The surface that this nanobody covered on the serine/threonine protein kinase from Mycolicibacterium insubricum combined loops with neighbouring strands and helices. It offered aliphatic and aromatic side chains, interspersed with polar groups and exposed backbone.

Target sequence: MLPPGIDGNGCAPDTAGSTQPSIVCKGSGTAGDPSRLTLTGAGDKAGLDAAFNQVVNRTKVVLCPGNIQSPGPWRRSAAPQVSAGTLMCGWQDKTPVVAWTDESRLLVVVAEGAPGVDALTALYRWWTTHS

Starting nanobody sequence: DVQLVESGGGLVQAGGSLGLSCAASGTILRDYSMGWYRQAPGKQREMVATSTSSGITFYADSAKGRFTISRDNAKNTVYLQMNSLKPEDTAVYYCNYAGLVTPDDALNYWGQGTQVTVSS

In silico complex, binder last:
Amino acid sequence: MLPPGIDGNGCAPDTAGSTQPSIVCKGSGTAGDPSRLTLTGAGDKAGLDAAFNQVVNRTKVVLCPGNIQSPGPWRRSAAPQVSAGTLMCGWQDKTPVVAWTDESRLLVVVAEGAPGVDALTALYRWWTTHS
Amino acid sequence: DVQLVESGGGLVQAGGSLGLSCAASGTILRDYSMGWYRQAPGKQREMVATSTSSGITFYADSAKGRFTISRDNAKNTVYLQMNSLKPEDTAVYYCNYAGLVTPDDALNYWGQGTQVTVSS
């Protein structure tokens, strides 16, 4: 299921560069929303972790806004005792990135925003309402 | 709430070793992550190493090969062994506990920090 704010009409299979199935979605154009969303499926937990680590390795990792651990666990309010996956905030060159895993779906999601001084904060706030 | 007790900082000569410890107490969640960040004057706080309660670890490139994070789950305690210390490792080291990442309920706690000074 696609996050809110991402139109399914703007999604297509990614045929480039990946050994795992991926879907790339274009952003809606709404300010603060990601300009690009990449969803990568994994076959198991080990593959999920490996895919996420590849994203981490190409990212200048920083604390998420509010001095939140990055990479660090995230969880759903409905299941607060169990992490839902791992979340990371960072930069790929001038592009802000918020990336996370959803362990129940074996999914790595990478959200990229437009460049800007407060761009990571805006993207992180988008994440808090769409994950 | 979670309380963090840090120990082990101090002054050490370049090439030396130092061990840090951080114990968490209070309302400890089943799944959480603890670790160490550091901040030198005029710089942003940066990750050094983290470890989840399930054993997944992350290291900064500057720490790989020199620092080892470990944990004692029975005591909710995380350790950082720092070897081959360099003057650029001089910073305040902060213990961190992370359990939930939402805007309304950020279970992310920080220790008061411990100074590590590496003399040349």
């Amino acid at each position: 299921m696609l996050p809110p704010g991402i139109d399914g009409n703007g999604c297509a299979p990614d045929t480039a560069g990946s050994t795992q199935p991926s879907i790339v979605c274009k952003g809606s154009g709404t300010a603060g929303d990601p300009s690009r969303l990449t969803l990568t499926g994994a076959g198991d937990k080990a593959g999920l972790d490996a895919a996420f680590n590849q994203v981490v390795n190409r990212t200048k990792v920083v604390l998420c806004p509010g001095n939140i651990q990055s990479p660090g666990p995230w969880r759903r309010s409905a299941a607060p005792q169990v992490s839902a996956g791992t979340l990371m905030c960072g930069w790929q060159d001038k592009t802000p990135v918020v990336a996370w895993t959803d362990e129940s779906r074996l999914l790595v999601v990478v959200a990229e925003g437009a460049p800007g001084v407060d761009a990571l904060t805006a993207l992180y706030r988008w994440w808090t309402t769409h994950s | 709430d979670v309380q963090l007790v840090e120990s082990g900082g101090g002054l050490v000569q370049a090439g030396g070793s130092l061990g840090l410890s951080c114990a968490a107490s209070g309302t400890i969640l089943r799944d959480y992550s603890m670790g160490w960040y550091r901040q030198a004057p005029g710089k942003q706080r940066e990750m050094v190493a983290t470890s989840t309660s399930s054993g997944i670890t992350f290291y900064a490139d500057s720490a790989k090969g020199r620092f080892t994070i470990s944990r004692d789950n029975a005591k909710n305690t995380v350790y950082l062994q720092m070897n081959s210390l360099k003057p650029e490792d001089t910073a305040v080291y902060y213990c961190n506990y992370a359990g939930l990442v939402t805007p309304d309920d950020a279970l992310n706690y920080w220790g008061q920090g411990t100074q590590v000074t590496v003399s040349s």

All structures and binding effects came from computational prediction, and none was measured.

In the starting model, the binder's framework residues Tyr37, Arg45 and Trp110 gathered around target Leu63, while its Ser33 and Asn96 hydrogen-bonded to target Gln69. CDR1 and CDR3 both met target Arg75, and CDR3 extended to target Trp74, Trp127 and Thr128. Each mutant was made from the best design so far, called the incumbent, and compared with it.

## Tyr32 to Phe

Changing Tyr32 to Phe in CDR1 was predicted to weaken binding. The tyrosine had only grazed target Pro73 and Arg75, and phenylalanine kept just the marginal contact with Arg75. Next door, binder Asp31 no longer rested against target Ser83, so the hydroxyl may have helped indirectly by positioning CDR1.

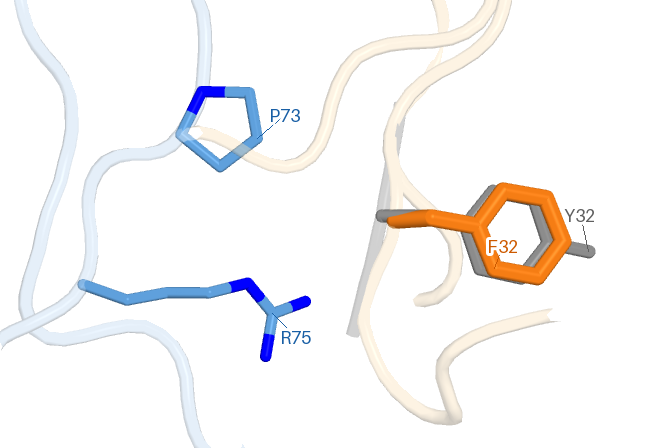
Tyr32 to Phe, with the old side chain in gray, the new one in orange, and target Pro73 and Arg75 in blue. These views use one predicted model apiece and draw its polar contacts as dashes; only those that persist from model to model count as bonds in the text.

## Ser33 to Ile

The CDR1 substitution Ser33 to Ile was predicted to weaken binding greatly. Serine had hydrogen-bonded to target Gln69 and lain against Pro73, whereas the mutant could not be placed reliably on the target. Isoleucine lacks the hydroxyl and adds branched bulk, and either difference could have been responsible.

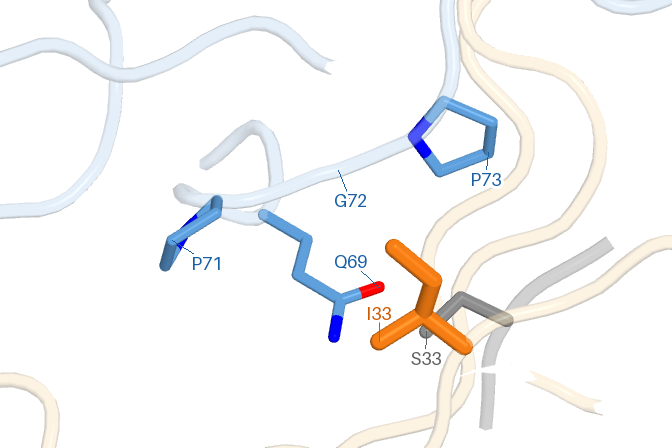
Ser33 to Ile beside target Gln69, Pro71, Gly72 and Pro73.

## Gly99 to Ser

In CDR3, Gly99 to Ser sharply weakened predicted binding. The glycine backbone had formed a hydrogen bond with target Arg75, but with serine no dependable arrangement of the complex emerged. Glycine fits spaces and backbone angles that other residues cannot, and the loop may have relied on that.

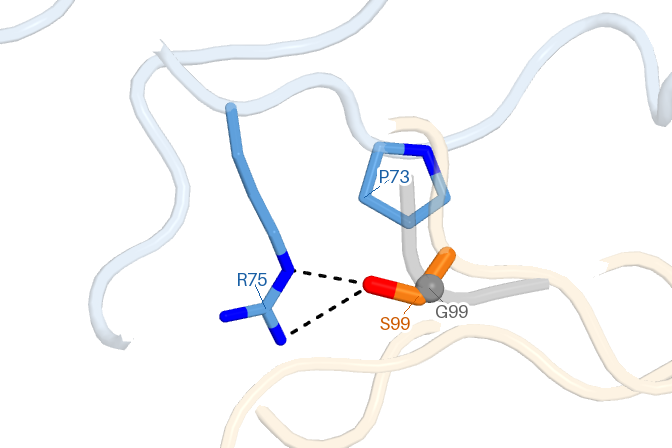
Gly99 to Ser near target Pro73 and Arg75.

## Gly99 to Asp and Pro103 to Thr

Together, Gly99 to Asp and Pro103 to Thr in CDR3 were predicted to weaken binding severely. In the incumbent, the glycine bonded to target Arg75 and the proline leaned on target Thr128. The mutant's placement was too uncertain to show new contacts. Both substitutions replaced residues that shape a backbone, and their effects could not be separated.

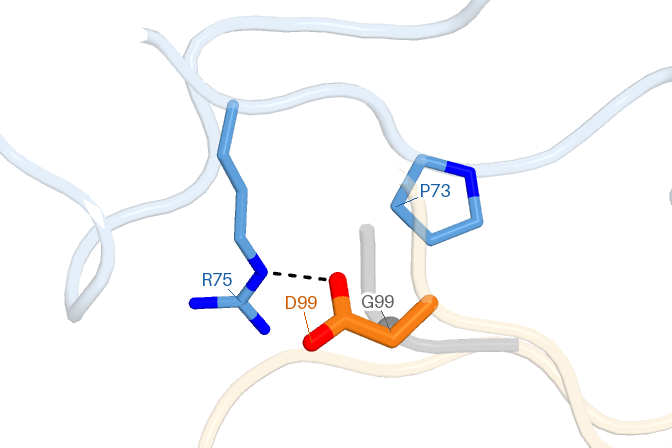
Gly99 to Asp with target Pro73 and Arg75.

## Phe58 to Met

Predicted binding weakened greatly with Phe58 to Met in CDR2. The ring had rested against target Pro71 and Thr86, and the mutant had no trustworthy position on the target. Methionine is also hydrophobic, but its flexible chain probably made a poor replacement for a flat aromatic face against proline.

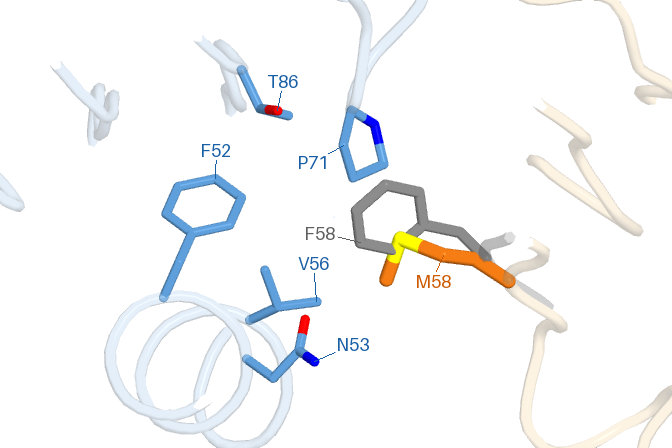
Phe58 to Met among target Phe52, Asn53, Val56, Pro71 and Thr86.

## Ile28 to Leu and Phe58 to Tyr

Ile28 to Leu in CDR1, combined with Phe58 to Tyr in CDR2, was predicted to strengthen binding, and this mutant replaced the starting design as the incumbent. Neither residue at position 28 touched the target consistently. Tyr58 retained the contact with target Pro71 but not Thr86, and binder Ala98 lost its contact with target Pro73.

These losses did not explain the gain, and neither substitution could be credited alone. Set beside the methionine mutant, however, the result suggested that an aromatic ring suited position 58.

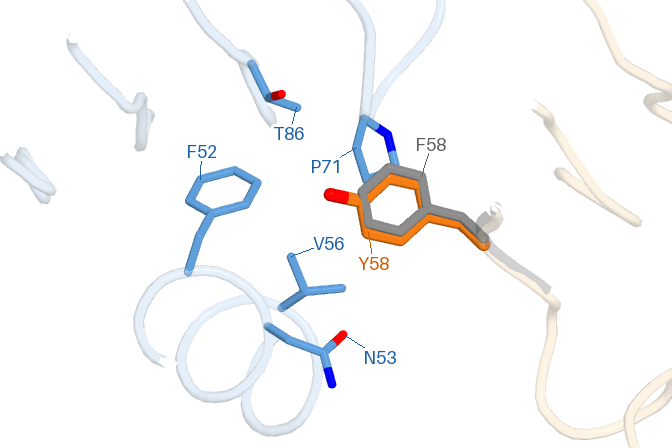
Phe58 to Tyr among target Phe52, Asn53, Val56, Pro71 and Thr86.

## Leu29 to Pro

The Leu29 to Pro mutant had much weaker predicted binding than the new incumbent. This CDR1 leucine had lain against target Arg75, and with proline the complex could not be modelled with confidence. Proline has less reach and restricts the backbone, which may have disturbed the loop's approach to the arginine.

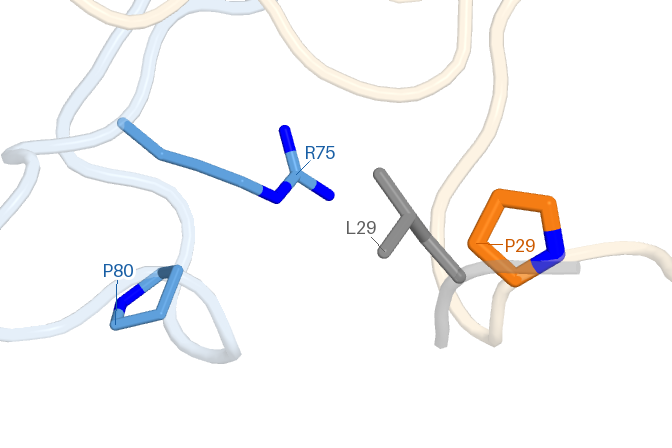
Leu29 to Pro near target Arg75 and Pro80.

## Ser33 to Thr and Leu100 to Val

Pairing Ser33 to Thr in CDR1 with Leu100 to Val in CDR3 was predicted to weaken binding greatly. The serine had engaged target Gln69 and Pro73, while the leucine only skimmed target Pro73, Trp74 and Arg75. No reliable binding geometry was found for the mutant. Although threonine kept a hydroxyl, both new residues branch close to the backbone, and either might have crowded its surroundings.

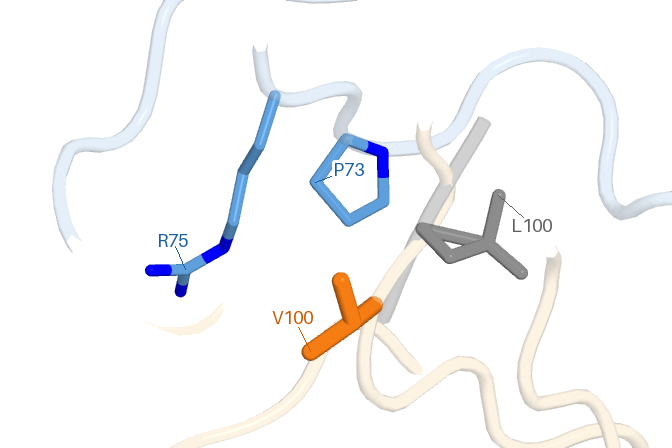
Leu100 to Val beside target Pro73 and Arg75.

## Gly99 to Arg

Gly99 to Arg weakened modelled binding by a wide margin. In this incumbent the glycine lightly touched target Pro73 and Arg75, and arginine brushed only Pro73. Binder Tyr37 and Thr50 lost their packing against target Gln69, although binder Ser33 gained a backbone hydrogen bond to it and binder Met47 reached target Val61 and Pro71. Repulsion from Arg75 was possible, but a need for glycine better fitted all the mutants at this position.

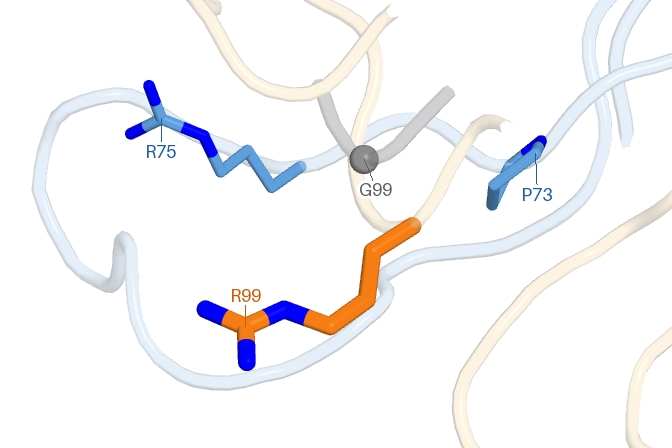
Gly99 to Arg next to target Pro73 and Arg75.

## Pro103 to Val

Changing Pro103 to Val in CDR3 was predicted to weaken binding severely. Valine sat against target Thr128 just as proline had, so the contacts offered no explanation. The proline ring may have held the loop in a useful shape, which would also be consistent with the earlier mutant containing Thr103.

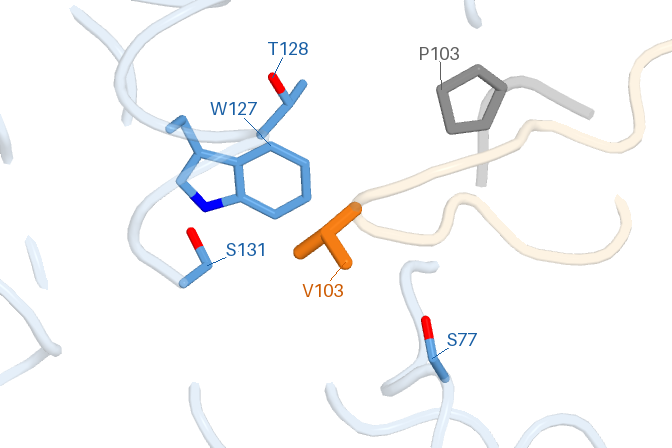
Pro103 to Val, with the old binder laid onto the new pose, near target Ser77, Trp127, Thr128 and Ser131.

## Leu107 to Asn

With Leu107 to Asn in CDR3, binding was expected to weaken greatly. Neither side chain made lasting contact with the target. Elsewhere, binder Thr50 lost contact with target Gln69, binder Ser33 gained a backbone hydrogen bond to that glutamine, and binder Met47 met target Val61 and Pro71. Leucine may have supported CDR3 through hydrophobic packing within the nanobody, which a polar amide would reproduce poorly.

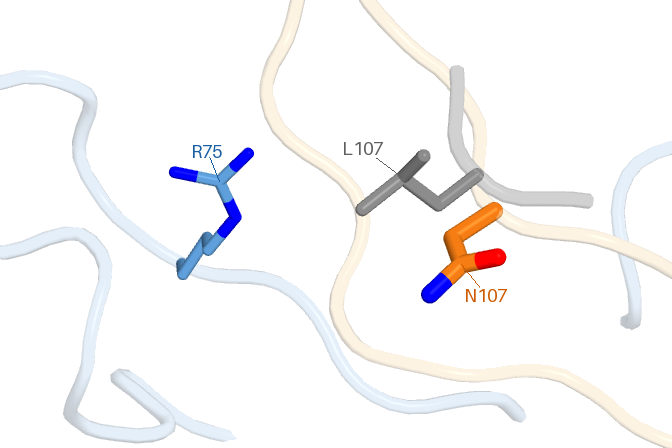
Leu107 to Asn shown with target Arg75.

## Leu100 to Met

The substitution Leu100 to Met was predicted to weaken binding. Methionine settled against target Pro73 and Trp74, which leucine had merely grazed, and binder Ala98 regained its contact with Pro73. Closer packing thus did not improve the prediction, perhaps because accommodating a long, flexible side chain carried a cost.

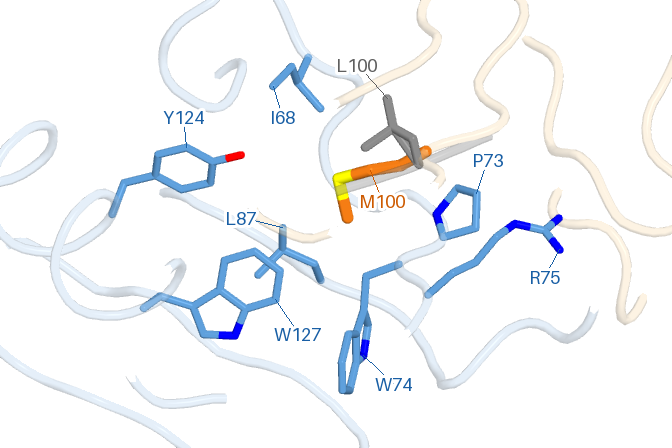
Leu100 to Met amid target Ile68, Pro73, Trp74, Arg75, Leu87, Tyr124 and Trp127.

## Ser33 to Asp and Val101 to Phe

Ser33 to Asp in CDR1 and Val101 to Phe in CDR3 were jointly predicted to weaken binding sharply. Aspartate made a backbone hydrogen bond to target Gln69 but lacked serine's contact with Pro73. Valine had nestled against target Trp74 and Trp127, whereas phenylalanine lay against target Ile68 and formed a backbone hydrogen bond with Arg75.

The whole binder shifted. Its Gln44 reached target Val62 and its Met47 reached target Val61 and Pro71, while its Thr50 and Trp110 lost packing against target Gln69 and Asn67, respectively. The new charge, the larger ring or both could have driven the movement.

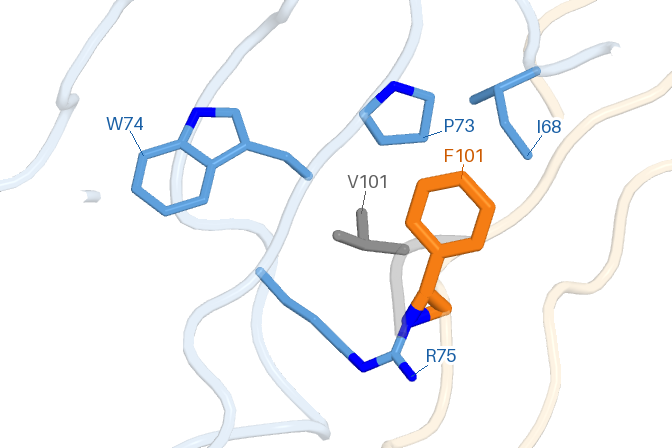
Val101 to Phe, with the old binder laid onto the new pose, beside target Ile68, Pro73, Trp74 and Arg75.

## Asn96 to Thr

At the base of CDR3, Asn96 to Thr weakened predicted binding. Threonine preserved the hydrogen bond to target Gln69 and also pressed against it. However, binder Ser33 lost its hold on target Gln69 and Pro73, and binder Thr50 lost contact with Gln69. New contacts from binder Met47, Ile56 and Tyr58 to target Val61, Asp49 and Phe52, respectively, apparently did not make up for the disturbance around the glutamine.

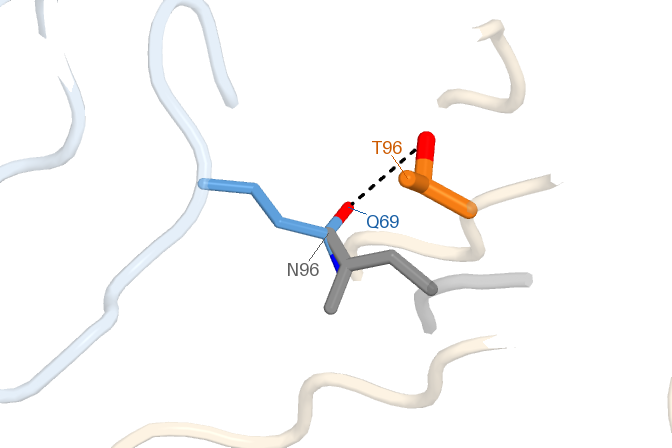
Asn96 to Thr beside target Gln69.

## Leu100 to Gly

Changing Leu100 to Gly in CDR3 was predicted to strengthen binding, and the mutant became the incumbent. Like leucine, glycine made only glancing contact with target Pro73, Trp74 and Arg75, so the differences lay elsewhere in the loop. Binder Ala98 recovered its contact with target Pro73, and binder Asp104 gained a hydrogen bond to target Ser77. Binder Asn108 moved its hydrogen bond from the backbone of target Asn67 to that of Gln69. Glycine plausibly let CDR3 settle in a way that the larger residues tried here did not.

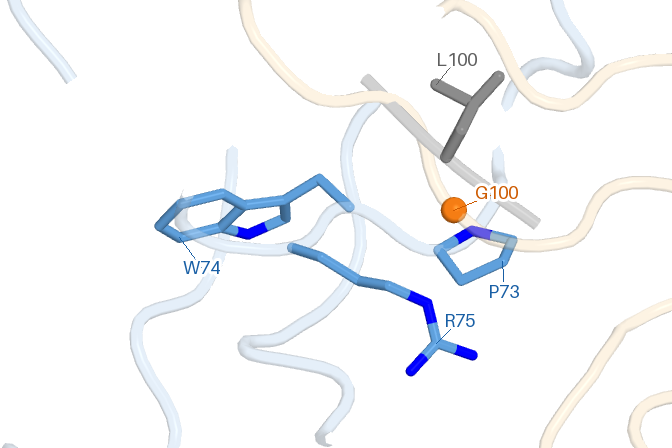
Leu100 to Gly near target Pro73, Trp74 and Arg75.

## The resulting design

The best design overall carried Ile28 to Leu, Phe58 to Tyr and Leu100 to Gly. Its predicted binding was much stronger than that of the starting nanobody, with moderate confidence in the modelled interface.

Final sequence: DVQLVESGGGLVQAGGSLGLSCAASGTLLRDYSMGWYRQAPGKQREMVATSTSSGITYYADSAKGRFTISRDNAKNTVYLQMNSLKPEDTAVYYCNYAGGVTPDDALNYWGQGTQVTVSS

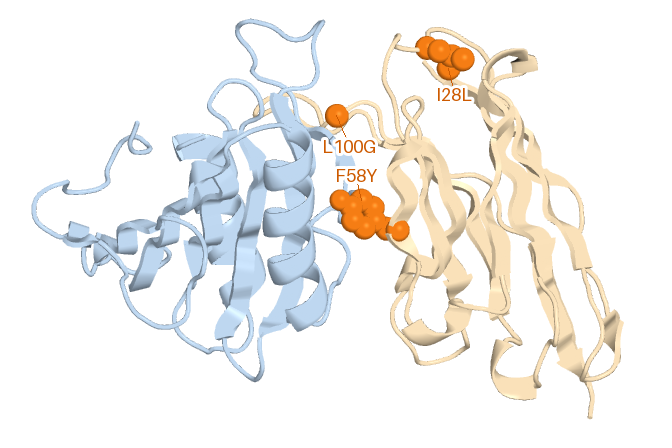
The whole final complex, with the target in pale blue, the binder in pale orange and the side chains that differ from the start as orange spheres.

## What the predictions favored

The favored interface surrounded target Gln69 with compact polar side chains, the binder's Ser33 and Asn96, backed by Tyr37, Thr50 and Ala98. Binder Tyr37, Arg45 and Trp110 covered target Leu63, although they were never varied. The predictions also favored an aromatic ring at binder position 58 against target Pro71, and leucine over proline at position 29 beside target Arg75.

In CDR3, they favored glycine at positions 99 and 100, proline at 103 and a hydrophobic leucine at 107. A modest aliphatic residue appeared to suit position 101, though it was never changed alone. In the final model, Val101 lay against target Ile68, Trp74 and Trp127 and paired its backbone with those of target Pro73 and Arg75.

The predictions argued against adding a side chain at binder position 99, lengthening the one at 100, introducing hydrophobic bulk at 33 or branching at 96. Preserving the shape of CDR3 and the polar network around target Gln69 appeared to matter more than adding contacts.